# Reading a nanobody interface on a Mycena citricolor barrel protein

Target, a stress-response A/B barrel domain-containing protein from Mycena citricolor, possibly one domain of it: MALTHVVSFKFKSAVTEAQRQEIYESQLALATRCLSAAPESKPYIHSVVGGPNLSAEGYDKGNDFAFVMVFNSMQDFNYYDKSDPVHGAFRTRVLPLLEDAFVFDFVA

Starting binder, a nanobody (VHH): QVQLQESGGGLEQAGDSLRLSCAASGLTFRDYASGWFRQAPGKEREFVAYIFWDDDSTYYTNSVKGRFTISRDNAKNTVYLQMNSLKPEDTAVYYCARLVLDDESDPNAYKLYWGQGTQVTVSS

Modelled complex:
């Protein structure tokens, strides 16, 4: 069963536009840079889409970007979350830049 | 026909250094990533290091960070693993892997090639 992982970032005010853009591009790149465990060692994330916030309704909580990631199974998501070295490096780099984040996971 | 030729394995003492090499032939320049993996007796093959060929980004398993360095020489189509401060737990067969990309939009366009492995043994 596919797992949908919804993520949205709110950056600290001191984070520059260049840093925000670099993080945005790096999140999208996970789709091809995250490689499954041996012996397969190939891209395993079904899809990553995202973009800057264009909402004008006032319910965006001040978040800057949102992403929707789809994983083919809970097992793939667990590997991504706990073991994937590319995702691990990305997480370490991005978390200090965030004021807040939204994460919502569901099976569809 | 892609062929990977590993070299540099051997017997070492704890604290020593060793450099593994992996030369490739028959590849087009559709390379995406290269990596090193290792397998200790009775264990599953585990990730050690990756390098991405477009920007030289590198990634390591936690147990080797600060001790091992992956690098490449594009002119020689060769990938290296510099292994410093060796420990007995680094003992394993080390495998080179090369991931070749035909089409970024198709996950089945990635082809993974493996070397035959080279033994690294570290005594205390």
């Amino acid at each position: 069963m596919a797992l949908t992982h919804v993520v949205s970032f709110k950056f600290k005010s001191a984070v520059t536009e260049a840093q925000r853009q670099e993080i945005y591009e790096s999140q999208l790149a996970l789709a091809t840079r995250c490689l499954s465990a041996a012996p397969e060692s190939k891209p395993y994330i079904h899809s990553v889409v995202g973009g800057p916030n264009l909402s004008a309704e006032g319910y965006d909580k001040g978040n800057d970007f949102a992403f929707v990631m789809v994983f083919n199974s809970m097992q793939d998501f667990n590997y991504y979350d706990k073991s994937d070295p590319v995702h691990g490096a990305f997480r370490t780099r991005v978390l200090p830049l965030l004021e807040d984040a939204f994460v919502f996971d569901f099976v569809a | 026909q892609v062929q990977l030729q590993e070299s540099g394995g051997g017997l070492e003492q704890a604290g020593d250094s060793l450099r593994l090499s992996c030369a490739a032939s028959g590849l087009t320049f559709r390379d995406y990533a290269s990596g090193w993996f290792r397998q200790a007796p009775g264990k599953e093959r585990e990730f050690v290091a990756y390098i991405f060929w477009d920007d030289d980004s590198t990634y390591y398993t936690n147990s080797v960070k600060g001790r091992f360095t992956i690098s490449r020489d594009n002119a020689k189509n060769t990938v290296y693993l510099q292994m410093n401060s060796l420990k007995p737990e680094d003992t394993a067969v080390y495998y080179c892997a090369r991931l070749v990309l035909d089409d970024e939009s198709d996950p089945n366009a990635y082809k993974l090639y493996w070397g035959q492995g080279t033994q690294v043994t570290v005594s205390s």

The site comprises the target's helical residues Thr32, Arg33, Pro85, Val86, Ala89 and Arg93, and its loop residues Leu35 and Ala38 through Pro43. Numbering runs sequentially along each chain, without an antibody scheme.

All structures and binding effects here are computed, and none is measured. Each trial changes binder residues in the working design, the best so far, and is judged against it.

## The contacts around Leu35 and Arg33

Trial 1. What follows from changing tyrosine 50 to glutamate in CDR2 and tyrosine 110 to isoleucine in CDR3?

Prediction: The variant binds more weakly and is set aside. Tyr50 rests against the target's Leu35 and Pro85, and Tyr110 against its Pro43. The variant has no reliable pose. A charge beside nonpolar residues may be costly, but either change could be responsible.

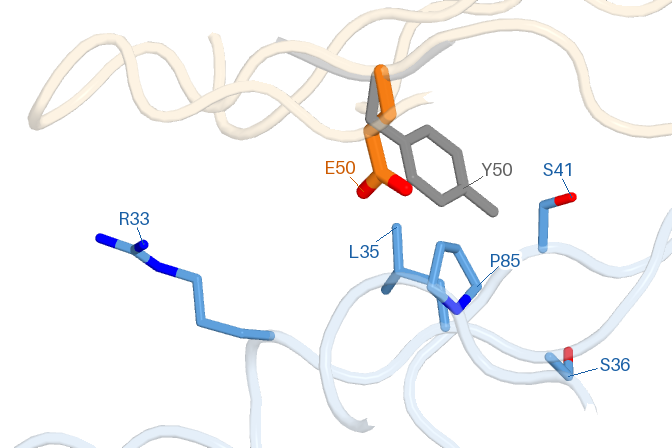
Tyrosine 50 to glutamate, overlaid on the earlier pose near Leu35 and Pro85, with the old side chain gray, the new one orange and target residues blue. These views use one predicted model apiece and draw its polar contacts as dashes; the description keeps to bonds found in a majority of the models.

Trial 2. What about phenylalanine 52 to glycine and aspartate 55 to serine in CDR2, with leucine 112 to lysine in CDR3?

Prediction: Binding weakens, and the placement becomes uncertain. Phe52 lies against the target's Arg33, Leu35 and Val86, Asp55 forms a salt bridge with Arg33, and Leu112 touches Glu40 and Ser41. Removing a ring and a charge partner together plausibly hurts.

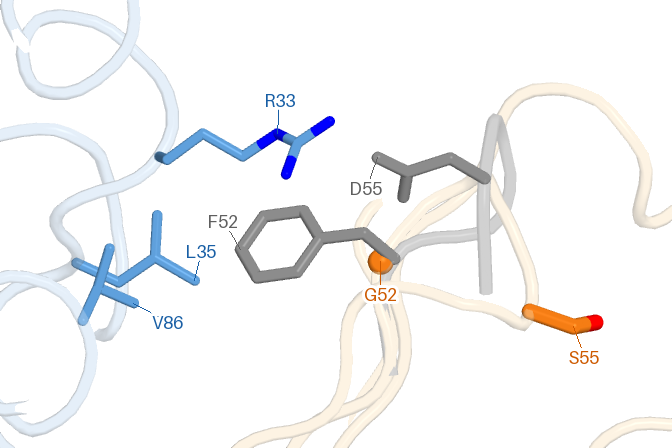
Phenylalanine 52 to glycine and aspartate 55 to serine, overlaid near target Arg33, Leu35 and Val86.

Trial 3. How does tyrosine 59 to valine, in CDR2, fare?

Prediction: It binds more weakly, with no dependable pose. The tyrosine covers the target's Pro85, Val86 and Ala89, and in this setting the shorter valine may not make up for the ring.

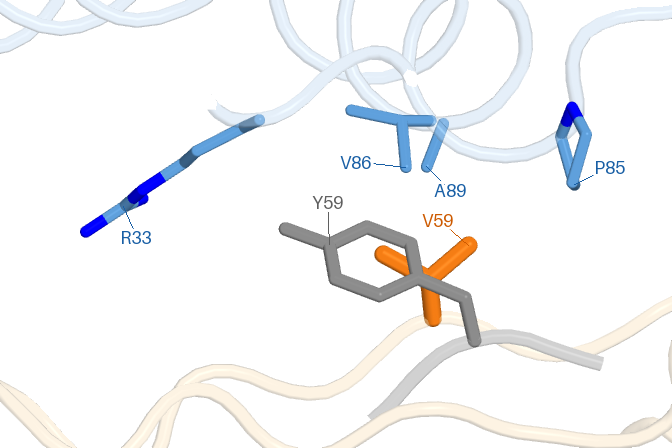
Tyrosine 59 to valine beside target Pro85, Val86 and Ala89.

Trial 4. What comes of tyrosine 32 to histidine in CDR1, with tyrosine 50 to phenylalanine and aspartate 54 to asparagine in CDR2?

Prediction: Weaker binding is expected. Tyr32 hydrogen-bonds to the target's Thr32, Tyr50 meets Leu35 and Pro85, and Asp54 pairs with Arg33. The changes remove two hydroxyls and a charge, but without a clear pose their effects cannot be traced. The starting sequence remains the working design.

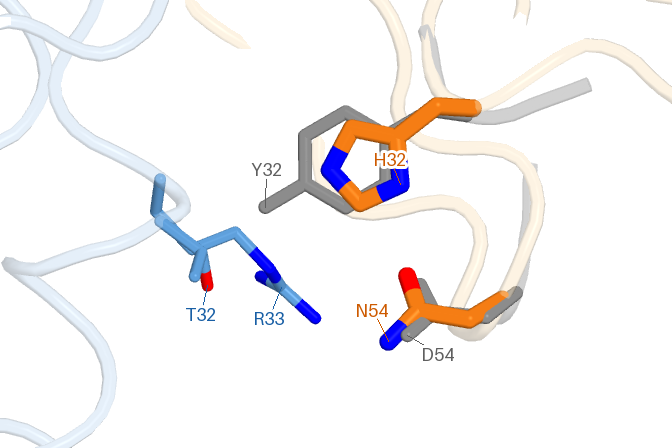
Tyrosine 32 to histidine and aspartate 54 to asparagine, overlaid near target Thr32 and Arg33.

Trial 5. What does serine 57 to glutamine do in CDR2?

Prediction: The variant binds more tightly and becomes the working design. Both side chains only graze the target's Arg33, so the contacts do not explain the gain.

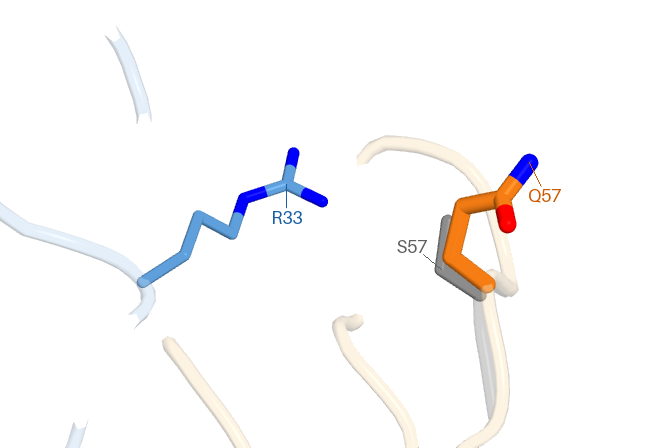
Serine 57 to glutamine near target Arg33.

## The target's loop and the neighboring nonpolar surface

Trial 6. How do tyrosine 59 to tryptophan and tyrosine 110 to arginine fare together?

Prediction: The pair binds far more weakly and is dropped. These tyrosines cover the target's Pro85, Val86 and Ala89 patch and its Pro43, respectively. No credible pose emerges; tryptophan may be too bulky, or arginine a poor partner for proline.

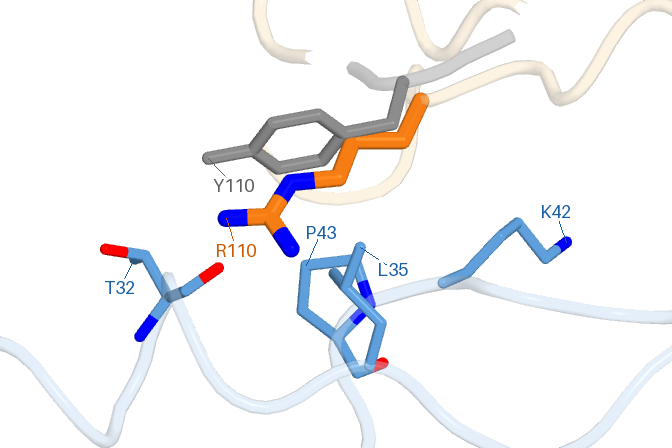
Tyrosine 110 to arginine, overlaid near target Lys42 and Pro43.

Trial 7. What happens with tryptophan 53 to serine in CDR2 and leucine 112 to threonine?

Prediction: Binding tightens, and both changes carry forward. Neither residue at 53 keeps a steady target contact. Where Leu112 simply leans on the target's Glu40 and Ser41, threonine hydrogen-bonds to the Glu40 backbone. A small polar side chain seems suited to this loop, though the change at 53 may contribute too.

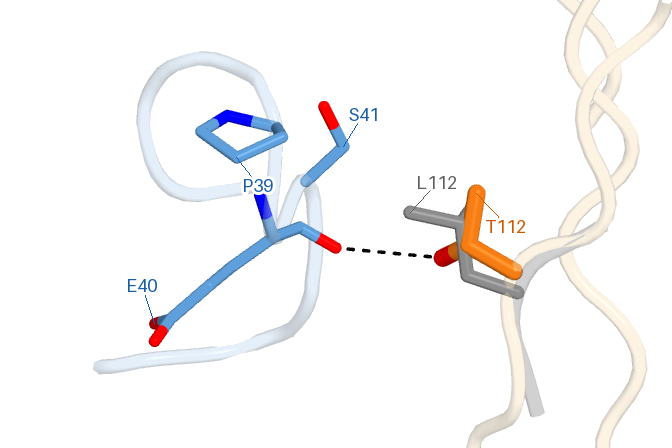
Leucine 112 to threonine beside target Pro39, Glu40 and Ser41.

Trial 8. What about tyrosine 50 to tryptophan, with leucine 99 to valine in CDR3?

Prediction: This variant binds more tightly and takes over as the working design. Tyr50 by now touches only the target's Leu35, whereas tryptophan also reaches Ser41. Leu99 presses on Leu35, while valine just brushes Leu35 and Ser41. The smaller residue may make room for the larger ring.

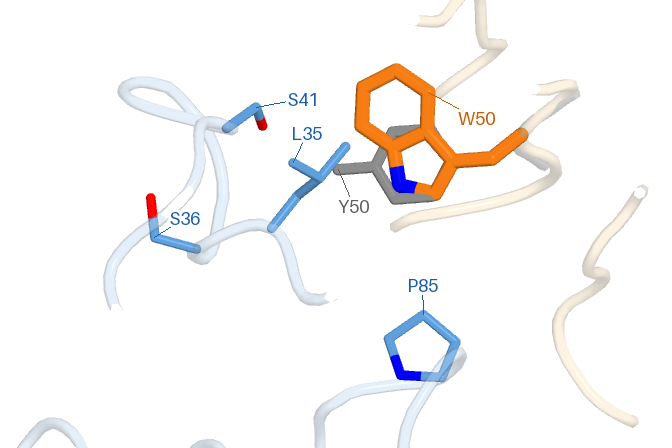
Tyrosine 50 to tryptophan near target Leu35, Ser41 and Pro85.

Trial 9. How does the design respond to valine 99 to phenylalanine?

Prediction: It binds much more weakly, so valine stays. Val99's light contact with the target's Leu35 and Ser41 might suggest spare room, yet phenylalanine leaves no trustworthy pose. Trp50 touches the same residues, and a second ring probably crowds the space.

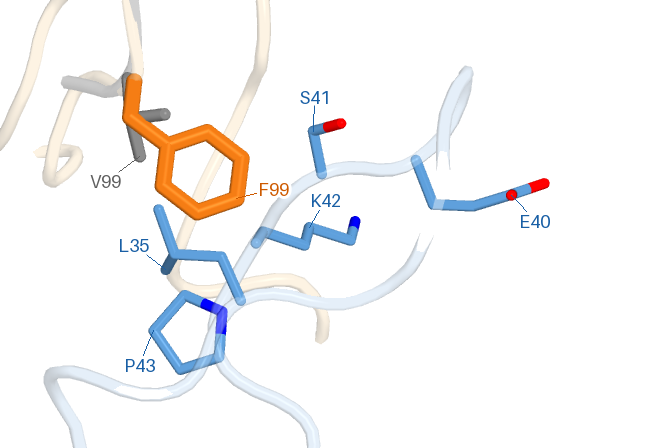
Valine 99 to phenylalanine, overlaid near target Leu35 and Ser41.

Trial 10. What follows from tyrosine 32 to valine, tryptophan 50 to tyrosine and threonine 112 to leucine?

Prediction: Binding is far weaker, the pose is unresolved, and none is kept. Valine's side chain cannot replace Tyr32's hydrogen bonds to the target's Thr32, nor leucine's those of Thr112, now to both the Glu40 and Ser41 backbones. Tyrosine also offers Leu35 and Ser41 less surface than Trp50. Any of these losses could matter.

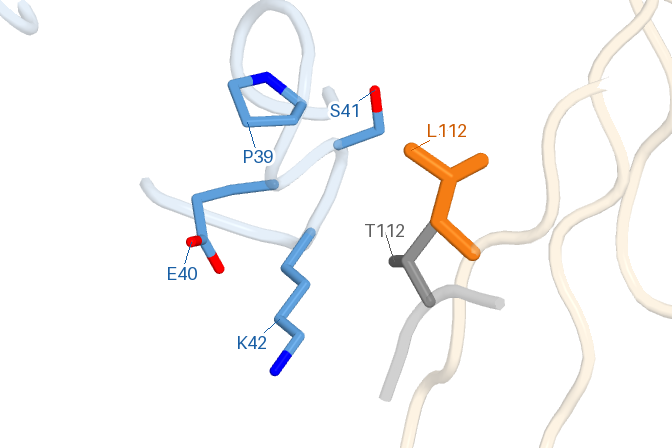
Threonine 112 to leucine beside target Glu40 and Ser41.

## The helical contacts and the loop's edge

Trial 11. What is the effect of phenylalanine 52 to methionine?

Prediction: The variant binds far more weakly, cannot be placed reliably and is discarded. Phe52 spans the target's Arg33, Leu35 and Val86. Methionine is also hydrophobic, so this single change suggests that the flat, rigid ring itself matters.

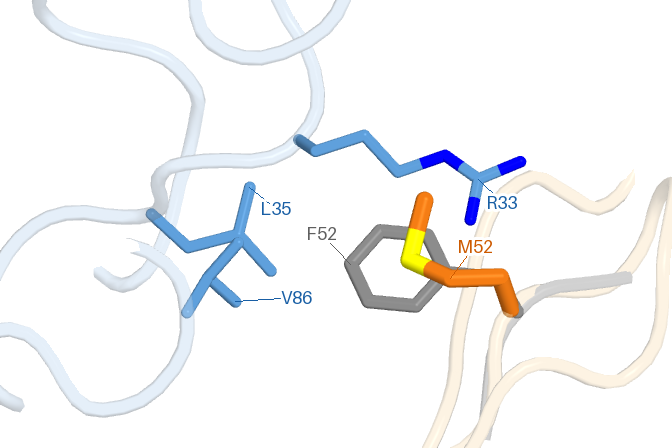
Phenylalanine 52 to methionine, overlaid near target Arg33, Leu35 and Val86.

Trial 12. How does tyrosine 59 to valine fare in the present working design?

Prediction: Here it binds more tightly and is adopted. Tyr59 now touches only the target's Val86 and Ala89; valine adds Pro85, and the binder's Gln57 gains a hydrogen bond to Arg33. The same change loses in trial 3, so its value apparently depends on the intervening changes at 50, 53, 57, 99 and 112.

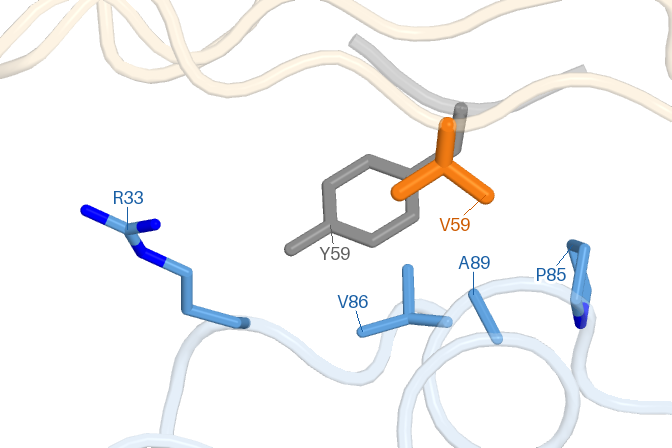
Tyrosine 59 to valine with target Arg33, Pro85, Val86 and Ala89.

Trial 13. What does valine 59 to threonine do?

Prediction: Much weaker binding results, with no settled pose, and valine remains. Threonine has nearly the same shape but trades a methyl for a hydroxyl. The target's nonpolar Pro85, Val86 and Ala89 probably offer that hydroxyl little to replace the water it would lose.

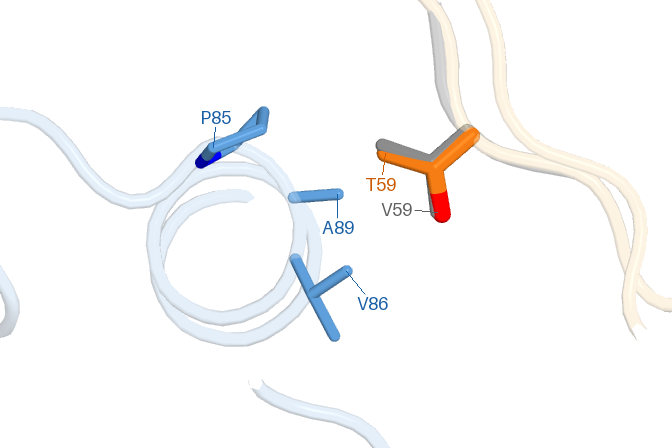
Valine 59 to threonine beside target Pro85, Val86 and Ala89.

Trial 14. What comes of tyrosine 32 to asparagine, aspartate 54 to glycine and glutamine 57 to glutamate?

Prediction: The variant binds more tightly, and all three changes carry forward. Asn32 keeps a hydrogen bond to the target's Thr32 backbone but loses tyrosine's other contacts with Thr32 and Arg33. Gly54 gives up a salt bridge to Arg33, while Glu57 replaces a hydrogen bond with salt bridges to both Arg33 and Arg93.

Elsewhere in the binder, the Ser53 backbone gains a hydrogen bond to Arg33, and Val99 settles against Leu35. The negative charge may be better placed at 57, though no change is tested alone.

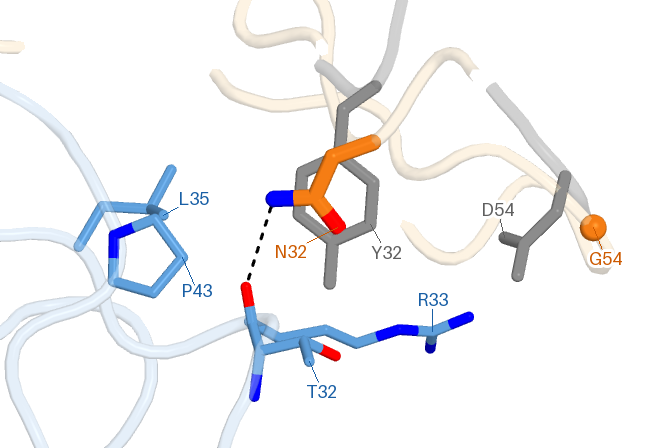
Tyrosine 32 to asparagine and aspartate 54 to glycine near target Thr32 and Arg33.

Trial 15. What about serine 53 to threonine together with valine 59 to threonine?

Prediction: The pair binds far more weakly, lacks a convincing pose and is dropped. Ser53 bonds to the target's Arg33 through its backbone, and Val59 sits on the Pro85, Val86 and Ala89 patch. Thr59 alone is a large setback in trial 13, so this says little about Thr53.

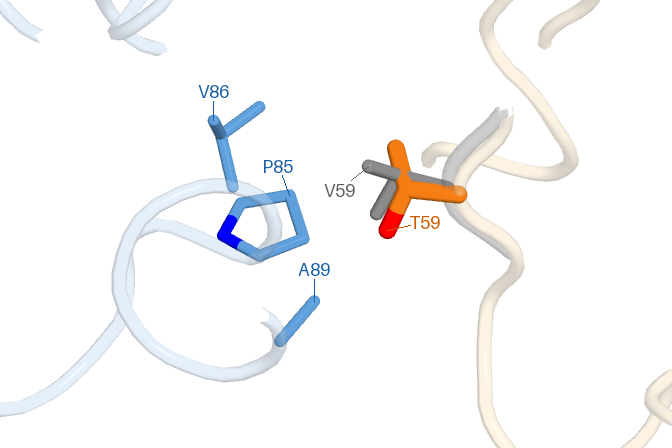
Valine 59 to threonine, overlaid near target Pro85, Val86 and Ala89.

Trial 16. How do aspartate 55 to glycine and threonine 112 to arginine fare?

Prediction: Binding is much weaker, the placement is uncertain, and neither is kept. Glycine removes Asp55's salt bridge with the target's Arg33. Long, charged arginine may fit poorly where Thr112 nestles against Ser41 and bonds to the Glu40 and Ser41 backbones. The two effects cannot be separated.

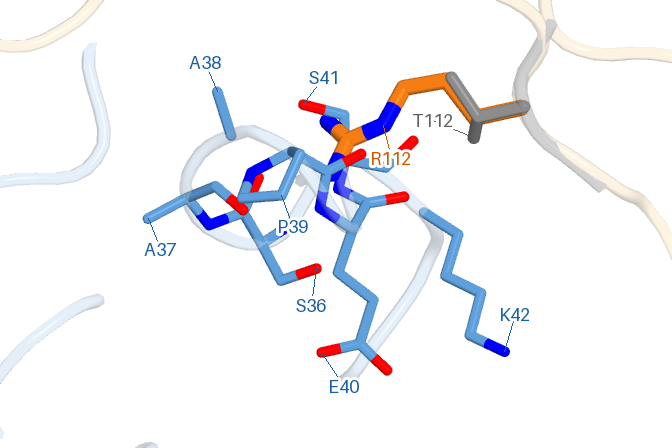
Threonine 112 to arginine beside target Glu40, Ser41 and Lys42.

## What the target wants from a binder

The best design, from trial 14, has a confidently modelled interface and is predicted to bind far more tightly than the start: QVQLQESGGGLEQAGDSLRLSCAASGLTFRDNASGWFRQAPGKEREFVAWIFSGDDETVYTNSVKGRFTISRDNAKNTVYLQMNSLKPEDTAVYYCARVVLDDESDPNAYKTYWGQGTQVTVSS

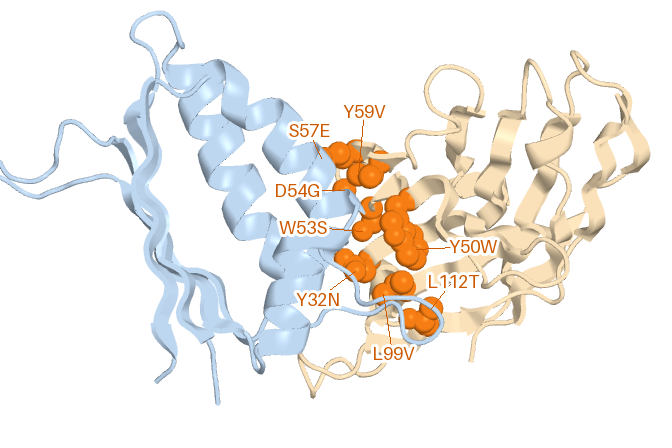
The final complex, with the target pale blue, the binder pale orange and side chains that differ from the start as orange spheres.

The predictions favor a nonpolar core in the binder: aromatic Phe52 against the target's Arg33 and Val86, broad Trp50 with small Val99 at Leu35, and Val59 on Pro85, Val86 and Ala89. Valine at 59 helps only once other positions have changed. The binder's Tyr110 covers Pro43, while its framework residues Phe37, Phe47 and Trp114, never varied, meet Ala38, Pro85 and Pro39.

Around that core, the favored design presents acidic Asp55 and Glu57 to the target's Arg33, with Glu57 also reaching Arg93. Small polar Asn32 and Thr112 bond to the target's backbone, at Thr32 and at Glu40 and Ser41 respectively, and the binder's Ser53 backbone bonds to Arg33.

The clearest predicted changes to avoid are methionine at 52, phenylalanine at 99 and threonine at 59, each a large loss alone. Removing the charge at 55, replacing Tyr110, or placing a long basic side chain at 112 also accompanies weaker predicted binding, but only in combination with other changes.